# Designing a nanobody against a Leptospira cysteine-rich repeat domain protein

The target is a cysteine-rich repeat domain protein from Leptospira: MKSFYFFTLIIPIYFAIDAAPKKEPPLGLCQKEIGTFCQDRNILNQLMECLKKDESRLSSSCKHQLGSLIEEFKTKMESCKDDRAKFCRWVVPGGGRIIKCLKDRETEISTFCKETLKELYKPLN

The starting nanobody, numbered sequentially along its chain: QVQLQESGGGLVQAGGSLRLSCAASGSTGTFPSMGWYRQAPGKQREFVAISYIVGTSYAGSVKGRFTISRDNAKNTVYLQMNSLEPEDTAVYYCNVARNFRSYWGQGTQVTVSA

Predicted starting complex, target first:
Amino acid sequence: MKSFYFFTLIIPIYFAIDAAPKKEPPLGLCQKEIGTFCQDRNILNQLMECLKKDESRLSSSCKHQLGSLIEEFKTKMESCKDDRAKFCRWVVPGGGRIIKCLKDRETEISTFCKETLKELYKPLN
Amino acid sequence: QVQLQESGGGLVQAGGSLRLSCAASGSTGTFPSMGWYRQAPGKQREFVAISYIVGTSYAGSVKGRFTISRDNAKNTVYLQMNSLEPEDTAVYYCNVARNFRSYWGQGTQVTVSA
């Protein structure tokens, strides 16, 4: 990964943009918290659940970055609304239980719901 | 691939105003969140403001002075900054969420002189 130069340089703008693609870990503003009490999590869903458990211990920046991903989760889970009603009706919300139920039924749920679950279970690099 | 372009930064005297813009490209549909963070030299990047699909949130230090808004048709988020103070001097970064990923702009400098 290329180093950023902009702290010491304003000049590169008129030659070429010197900014490299940023390699940012998911929840990059939560790295202290992840290292302190969520260090063995390597899947986005696991990290979100772990950090949410200890929300009072999060910095303001981490809390709002986590909040951003939680809002996306809520929105995208609407694509699973019918699948949830059909296959996971009896599952009590919370603790990732509904997500696990839907994942266990991956071959039976809608394409839109499968794509949402796929994003939640991507390994972090 | 999502790409972000910030604009609207600059030099302003204390008490002045600036309006930042961040246009997102390379994506369709509404972003679940769009927001602003800032980083002063030698400090950690800190939260400023965020716009969800419904609702907004602000850091305490900017509440009442800054207003975030968005235009979903243009995939653009704005930060109106009023009553600027020297302590608001920083590089301001646009951040958007999409597909459970976080994307950052390159930053725009805001400098508030006494």
């Amino acid at each position: 990964m290329k180093s950023f130069y902009f702290f010491t340089l304003i000049i590169p703008i008129y030659f070429a943009i010197d900014a490299a693609p940023k390699k940012e870990p998911p929840l990059g503003l939560c790295q202290k918290e992840i290292g302190t009490f969520c260090q063995d999590r390597n899947i986005l869903n696991q990290l979100m659940e772990c950090l949410k458990k200890d929300e009072s211990r999060l910095s303001s920046s981490c809390k709002h970055q986590l909040g951003s991903l939680i809002e996306e989760f809520k929105t995208k889970m609407e694509s699973c609304k019918d699948d949830r009603a059909k296959f996971c009706r009896w599952v009590v919300p919370g603790g990732g239980r509904i997500i696990k139920c839907l994942k266990d039924r991956e071959t039976e749920i809608s394409t839109f719901c499968k794509e949402t679950l796929k994003e939640l279970y991507k390994p972090l690099n | 691939q999502v790409q972000l372009q910030e604009s609207g930064g600059g030099l302003v005297q204390a008490g002045g105003s600036l309006r930042l813009s961040c246009a997102a490209s390379g994506s369709t549909g509404t972003f679940p969140s769009m927001g602003w963070y800032r980083q002063a030299p030698g400090k950690q990047r800190e939260f400023v403001a965020i716009s969800y699909i419904v609702g907004t949130s602000y850091a305490g230090s900017v509440k009442g002075r800054f207003t975030i808004s968005r235009d979903n048709a243009k995939n653009t988020v704005y930060l109106q900054m009023n009553s600027l103070e020297p302590e608001d001097t920083a590089v301001y970064y646009c951040n958007v969420a999409r597909n459970f990923r976080s994307y950052w702009g390159q930053g725009t400098q805001v400098t508030v002189s006494a």

All structures and effects on binding described here come from computation, and none has been measured.

## R98H

If R98H is made in the binder's CDR3, is the mutant predicted to bind more strongly or more weakly?

More strongly, and it becomes the parent, the design that further changes are made on and compared with. Arginine and histidine both only graze target Glu72, so the local contacts do not explain the gain. Elsewhere, binder Pro32 comes to rest against target Glu71.

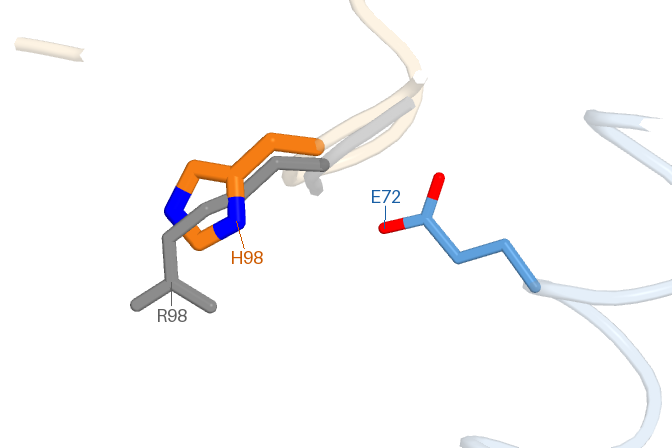
R98H near target Glu72, with the old side chain in gray, the new one in orange and target residues in blue. Only one of the repeated predictions is pictured each time, with dashes for its possible hydrogen bonds; some don't hold up in repeat predictions, and the text doesn't count them.

## P32I and S33N

Is the predicted effect of P32I with S33N, both in CDR1, enhancing, neutral or detrimental?

Detrimental, so the parent stays. Binder Ile32 keeps proline's contact with target Glu72 but trades Glu71 for Thr75. Binder Asn33 holds target Ser68 as serine does and adds a hydrogen bond to its backbone. Farther off, binder Asn99 gains contact with target Glu119, while binder Ser57 loses its bond to target His64. This mutant alone cannot assign the blame.

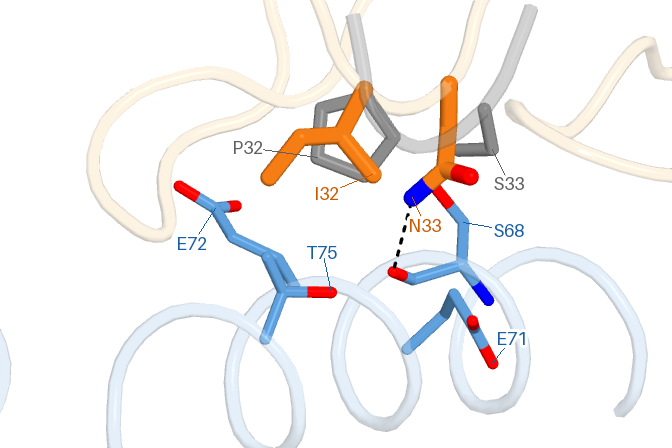
P32I and S33N with target Ser68, Glu71, Glu72 and Thr75.

## A97T and F100K

Do the CDR3 changes A97T and F100K undermine the parent's predicted binding?

Yes, severely, and both are dropped. In the parent, Ala97 hardly reaches the target, while Phe100 nestles among target Leu44, Glu72, Phe73, Lys76, Glu119 and Leu120. The mutant cannot be placed reliably, so its contacts are unknown. A positive charge may suit this partly hydrophobic pocket poorly, though Thr97 could also contribute.

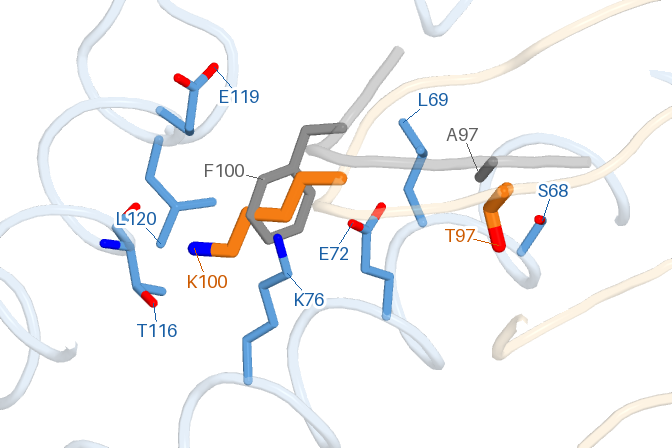
A97T and F100K laid onto the parent's pose, near target Ser68, Leu69, Glu72, Lys76 and Glu119.

## S57Q and N99K

With S57Q in CDR2 and N99K in CDR3, would you expect a stronger or weaker binder?

Neither: predicted binding is comparable, and the parent stays. Binder Gln57 takes over serine's hydrogen bond to target His64. Binder Lys99 keeps the backbone bond to target Glu72, and exchanges asparagine's bond to target Lys76 for contact with Glu119.

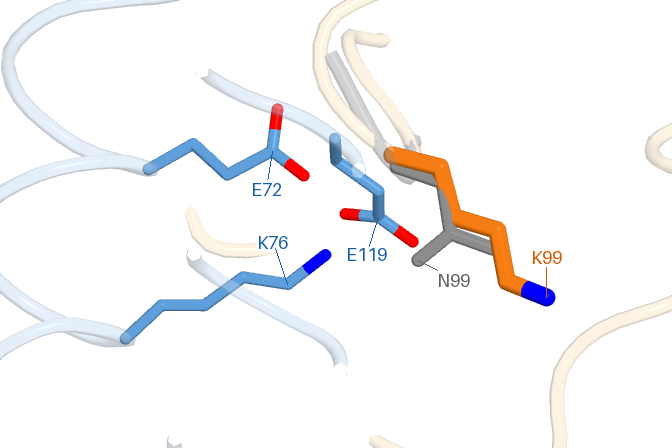
N99K with target Glu72, Lys76 and Glu119.

## V54S and S102F

How would you classify V54S with S102F for modelled affinity: enhancing, neutral or detrimental?

Enhancing, and both are carried forward. In CDR2, Val54 has no lasting contact, whereas Ser54 hydrogen-bonds to target Glu71. In CDR3, Phe102 gives up serine's bond to target Gln65 and lays its ring along Gln65, Ser68 and Leu69 of the target helix. Binder Tyr52 also meets target Gly67, while binder Tyr37 loses a bond to the backbone of target Gln65. Either the new polar bond or the broader packing could account for the gain.

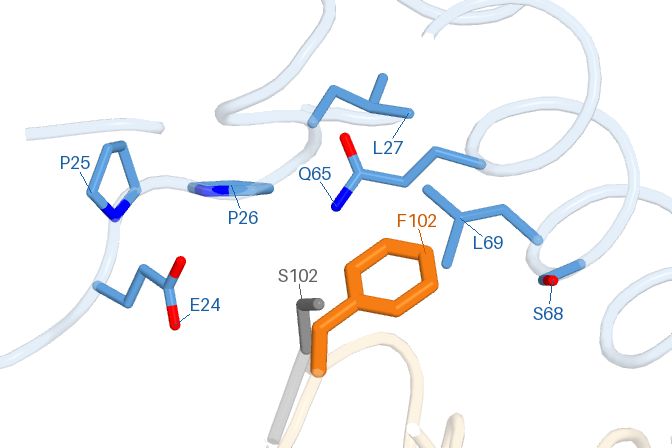
S102F with target Pro26, Gln65, Ser68 and Leu69 among its neighbors.

## F100L

Does F100L undermine what the parent is predicted to do well?

Yes, by a large margin, so Phe100 stays. Leucine preserves the backbone bond to target Glu72 and most of the packing, but no longer reaches target Phe73. Contact with that ring, or filling the pocket that far, appears to matter more than hydrophobicity alone.

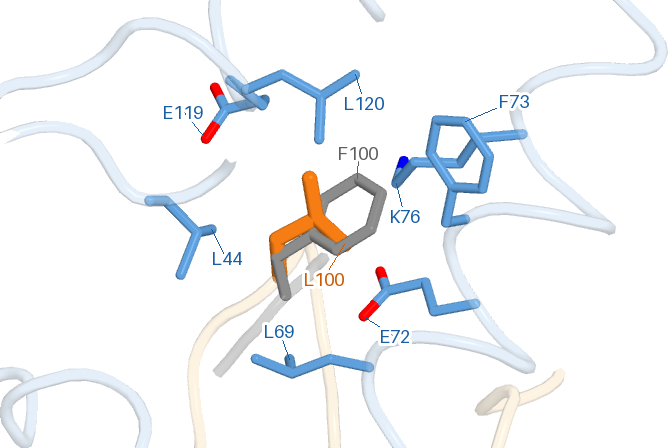
F100L among target Leu44, Leu69, Glu72, Phe73 and Leu120.

## A97N and F100L

If A97N accompanies F100L, is the modelled binder stronger or weaker than the parent?

Weaker, and the pair is set aside. Binder Leu100 again misses target Phe73. Binder Asn97, however, hydrogen-bonds to target Glu72 and the backbone of Ser68, which alanine only brushes. The loss is smaller than with F100L alone, suggesting that Asn97 partly compensates.

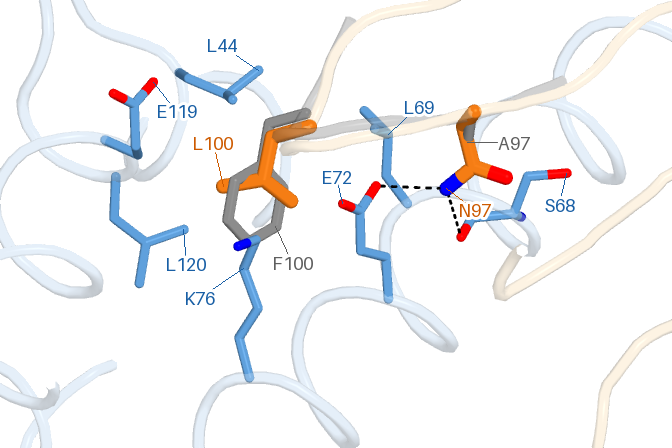
A97N and F100L with target Leu44, Ser68, Leu69 and Glu72.

## R101L

Would you class R101L, in CDR3, as enhancing, neutral or detrimental to predicted affinity?

Neutral, so it is not kept. Binder Arg101 lies near the similarly charged target Lys23 and Lys122. Leucine removes that charge and leans on target Lys23, as binder Tyr103 now does too. Binder Phe102 adds a backbone bond with target Glu24 and contact with Pro26. These look favorable, and the contacts leave the lack of improvement unexplained.

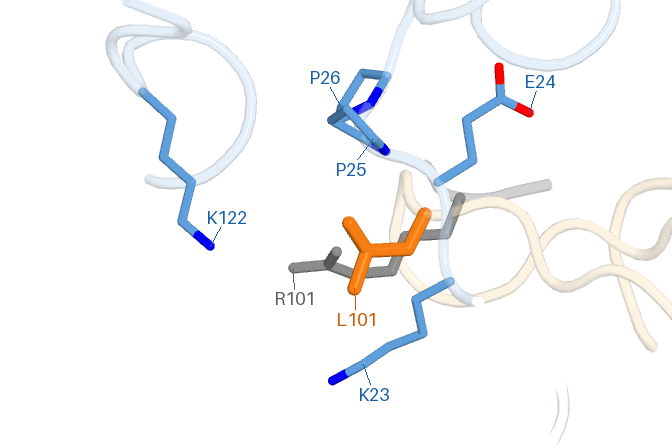
R101L near target Lys23, Glu24, Pro26 and Lys122.

## I53F

Does I53F, in CDR2, undermine the parent's computed binding?

No, it keeps pace, and the parent stays. Binder Ile53 skims target Glu71 and Thr75, while the larger phenylalanine settles against Thr75. A small, partly polar threonine probably offers a ring little surface to bury.

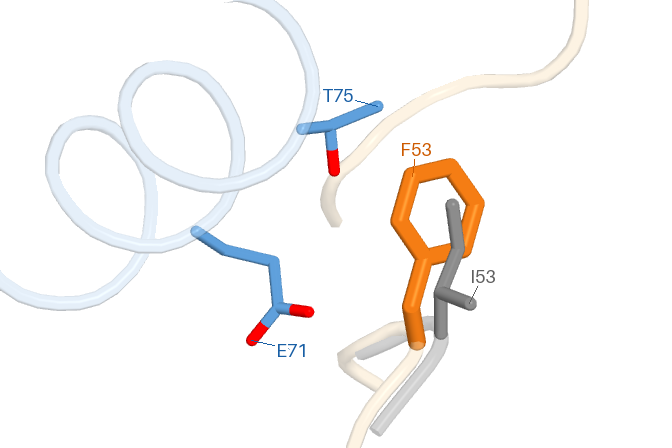
I53F beside target Glu71 and Thr75.

## I53K and F102L

Would you expect I53K with F102L to give a stronger or weaker binder?

Neither: the prediction is much as before, and neither change is kept. Binder Lys53, like isoleucine, stays at the fringe of target Glu71 and Thr75, forming no salt bridge. Binder Leu102 loses target Ser68 but still covers Gln65 and Leu69, and binder Tyr37 regains its bond to the backbone of target Gln65. Position 102 may therefore not need an aromatic ring.

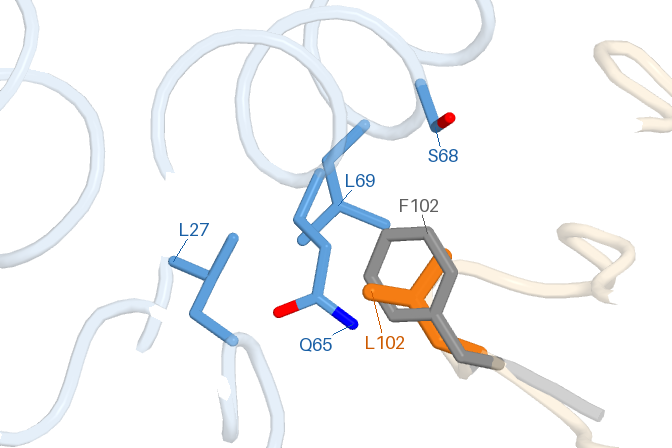
F102L with target Leu27, Gln65, Ser68 and Leu69.

## S33N

On its own, is S33N enhancing, neutral or detrimental to modelled affinity?

Detrimental, so Ser33 stays. Asparagine retains the contacts with target Ser68 and adds a bond to its backbone, and binder Gln3 now touches target Pro21. These gains do not explain the loss. The larger amide may fit awkwardly or cost more to strip of water, which would also agree with the result for P32I with S33N.

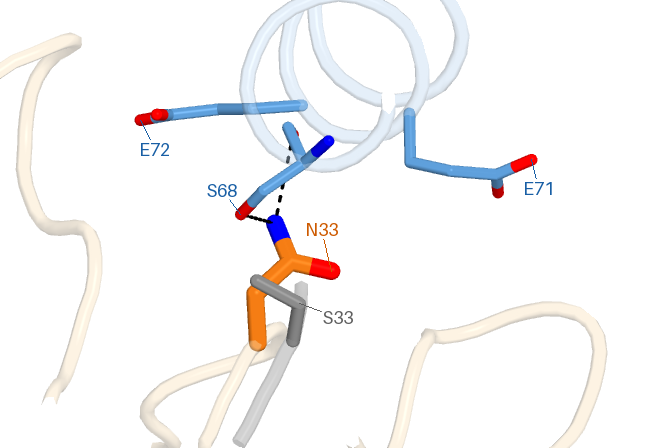
S33N near target Ser68, Glu71 and Glu72.

## A97N

Does A97N alone undermine the parent's predicted hold on the target?

No, it builds on it, and this mutant becomes the parent. Where alanine scarcely meets target Ser68, Asn97 presses against it and hydrogen-bonds to its backbone and to target Glu72. The amide seems to reach polar partners that a methyl group cannot use. Bonds also form from binder Tyr37 to the backbone of target Gln65, and from the backbone of binder Ile53 to target Glu71.

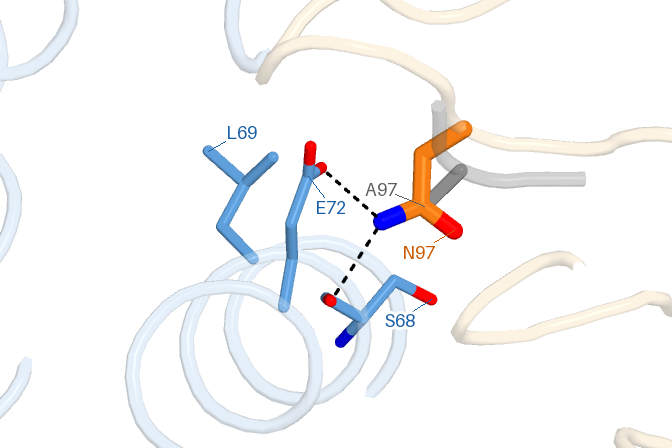
A97N with target Ser68, Leu69 and Glu72.

## N99R

If N99R is made, is binding predicted to be stronger or weaker?

Neither, and Asn99 stays. Arginine keeps the backbone bond to target Glu72 and forms a salt bridge with Glu119, but gives up the bond to target Lys76. As with lysine here, the exchange seems to come out even, while the backbone contact persists.

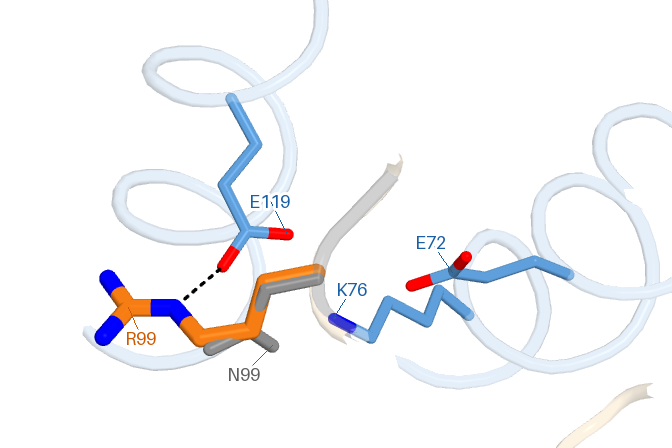
N99R with target Glu72, Lys76 and Glu119.

## F100R

Is the computed effect of F100R on affinity enhancing, neutral or detrimental?

Detrimental, and the parent stays. Arginine still touches target Leu69 and Phe73 and forms salt bridges with Glu72 and Glu119. However, it loses target Leu44 and Leu120 and brings a positive charge close to Lys76, while contacts elsewhere shift both ways. Lost hydrophobic packing and repulsion plausibly outweigh the salt bridges.

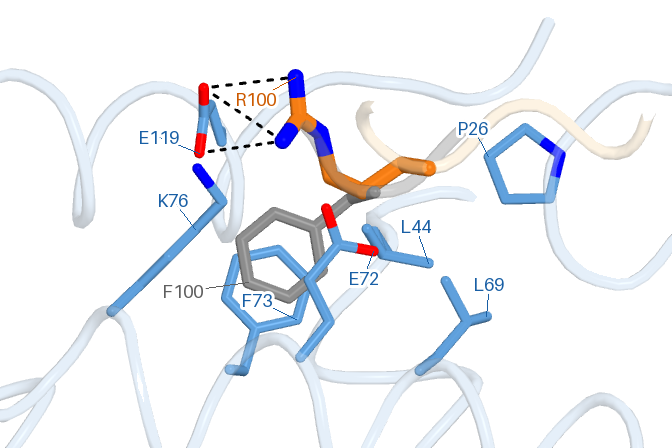
F100R among target Leu44, Glu72, Phe73, Lys76 and Glu119.

## Y103I

Does Y103I, at the end of CDR3, undermine the parent's modelled binding?

Yes, it does, so Tyr103 stays. Neither side chain has a persistent contact with the target, so the interface offers no direct explanation. Tyrosine may help support the loop's shape.

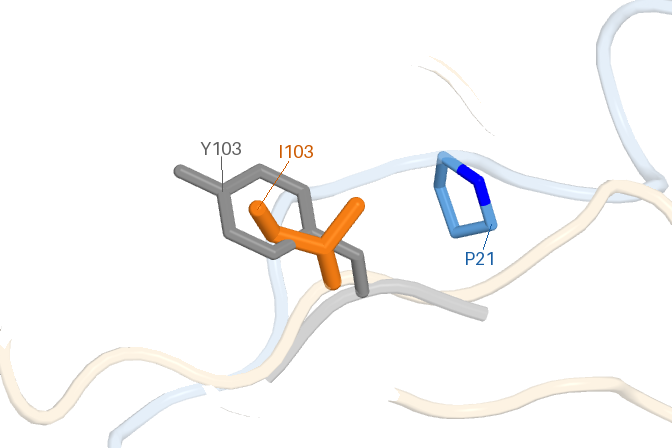
Y103I near target Pro21.

## Y103L

With Y103L instead, would you expect a stronger or weaker binder?

Weaker in the prediction, and it too is dropped. Leucine likewise makes no lasting target contact. Binder Arg101 gains contact with target Pro26, and binder Ile53 loses its backbone bond to target Glu71. That both aliphatic replacements fall short suggests an indirect role for tyrosine.

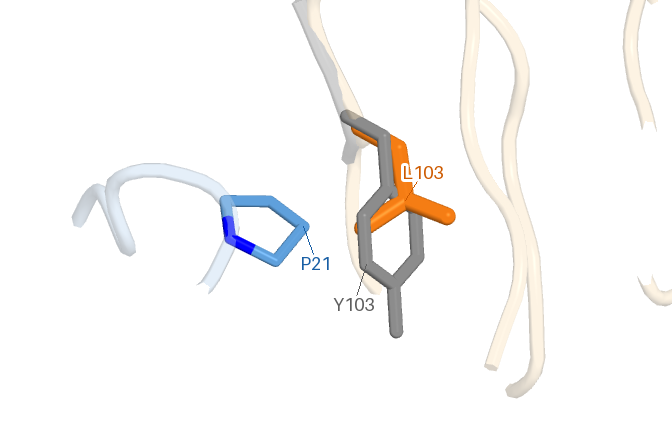
Y103L near target Pro21.

## F102V

How would you classify F102V for predicted affinity: enhancing, neutral or detrimental?

Detrimental, so Phe102 stays. Valine touches target Pro26 but lets go of Gln65, Ser68 and Leu69. Binder Asn97 also loses its bond to target Glu72, and binder Phe47 and Tyr52 lose some packing. Valine is probably too short to reach the helix as phenylalanine and leucine do.

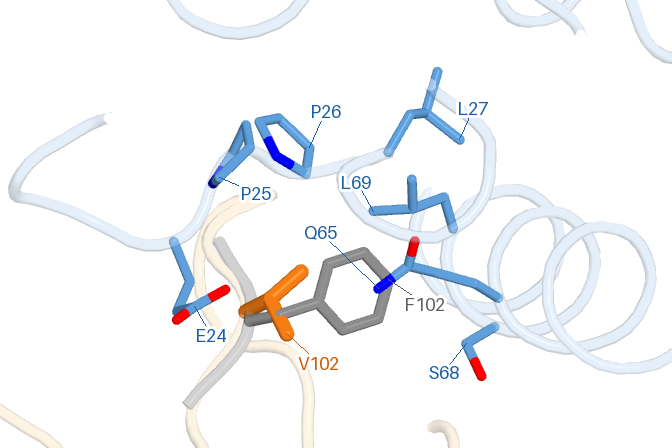
F102V with target Pro26, Gln65, Ser68 and Leu69.

## S57N

Does S57N undermine what the parent is computed to do well?

No, it keeps pace, though it is not adopted. Asparagine maintains serine's hydrogen bond to target His64 and adds packing there, while binder Tyr37 loses its bond to the backbone of target Gln65. Serine, glutamine and asparagine all seem adequate partners for this histidine.

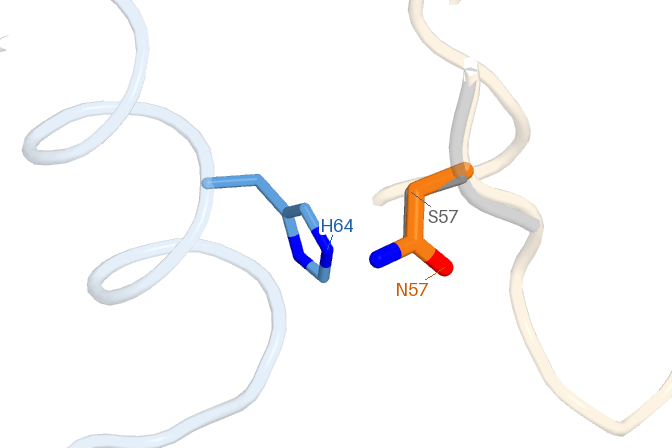
S57N beside target His64.

## F100Q and R101D

If F100Q and R101D are made together, is the predicted binder stronger or weaker?

Stronger, and both are kept. Binder Gln100 loses target Leu120 and Lys76 but retains Leu44, Leu69 and Phe73, adds Pro26, and hydrogen-bonds to Glu72, Glu119 and Lys122. Binder Asp101 replaces a like-charge pairing with a salt bridge to target Lys23. Among other shifts, binder Phe102 gains a backbone bond with target Glu24, and binder Phe47 loses target Ser61.

Uncharged glutamine may satisfy the pocket's polar residues while still reaching target Phe73, and aspartate complements the nearby lysines. Neither change is tested alone, so the credit belongs to the pair.

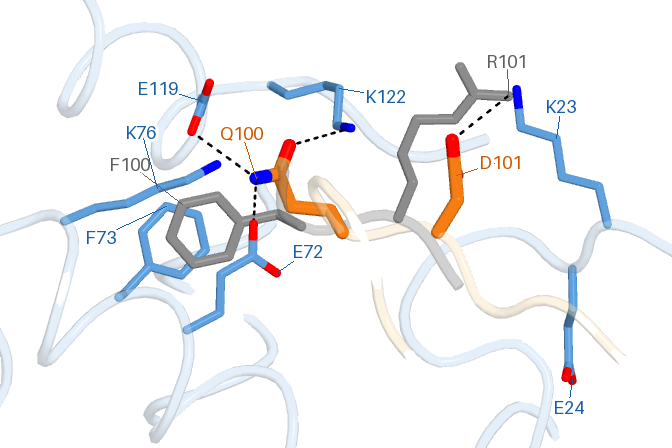
F100Q and R101D with target Lys23, Glu72, Phe73, Glu119 and Lys122.

## The final design

The best design carries V54S, A97N, R98H, F100Q, R101D and S102F, and its predicted binding is far better than that of the start.

Its sequence: QVQLQESGGGLVQAGGSLRLSCAASGSTGTFPSMGWYRQAPGKQREFVAISYISGTSYAGSVKGRFTISRDNAKNTVYLQMNSLEPEDTAVYYCNVNHNQDFYWGQGTQVTVSA

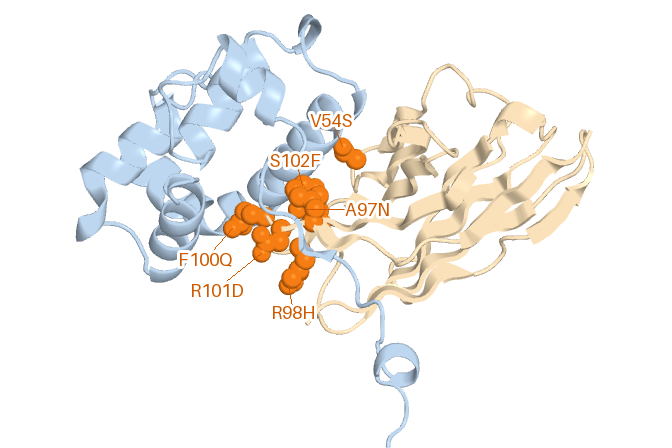
The final complex, with the target in pale blue, the binder in pale orange and side chains that differ from the start as orange spheres.

## What does this target want from a binder?

The predictions favor a binder that covers the target helix from Ser60 to Lys76, with CDR3 carrying much of the interface. Binder position 100 does best when it reaches both target Leu44 and Phe73, as phenylalanine does, or glutamine alongside Asp101, whose negative charge faces target Lys23. Binder position 102 favors a hydrophobic side chain long enough to meet target Gln65 and Leu69. At binder position 97, asparagine supplies a hydrogen bond to target Glu72, and at 98 histidine is preferred to arginine for reasons the contacts do not reveal.

Small polar side chains serve well nearby: binder Ser33 against target Ser68, and binder Ser54, tested only with Phe102, against target Glu71. Binder positions 53, 57 and 99 tolerate the replacements tried, while framework Tyr37, Phe47 and Trp104 and CDR2 Tyr52 provide contacts that remain untested.

In the binder, the predictions argue against leucine or a positive charge at 100, valine at 102, asparagine at 33, and leucine or isoleucine in place of Tyr103. Added hydrogen bonds and salt bridges do not reliably improve predicted binding, so each must be weighed against the fit and the contacts it displaces.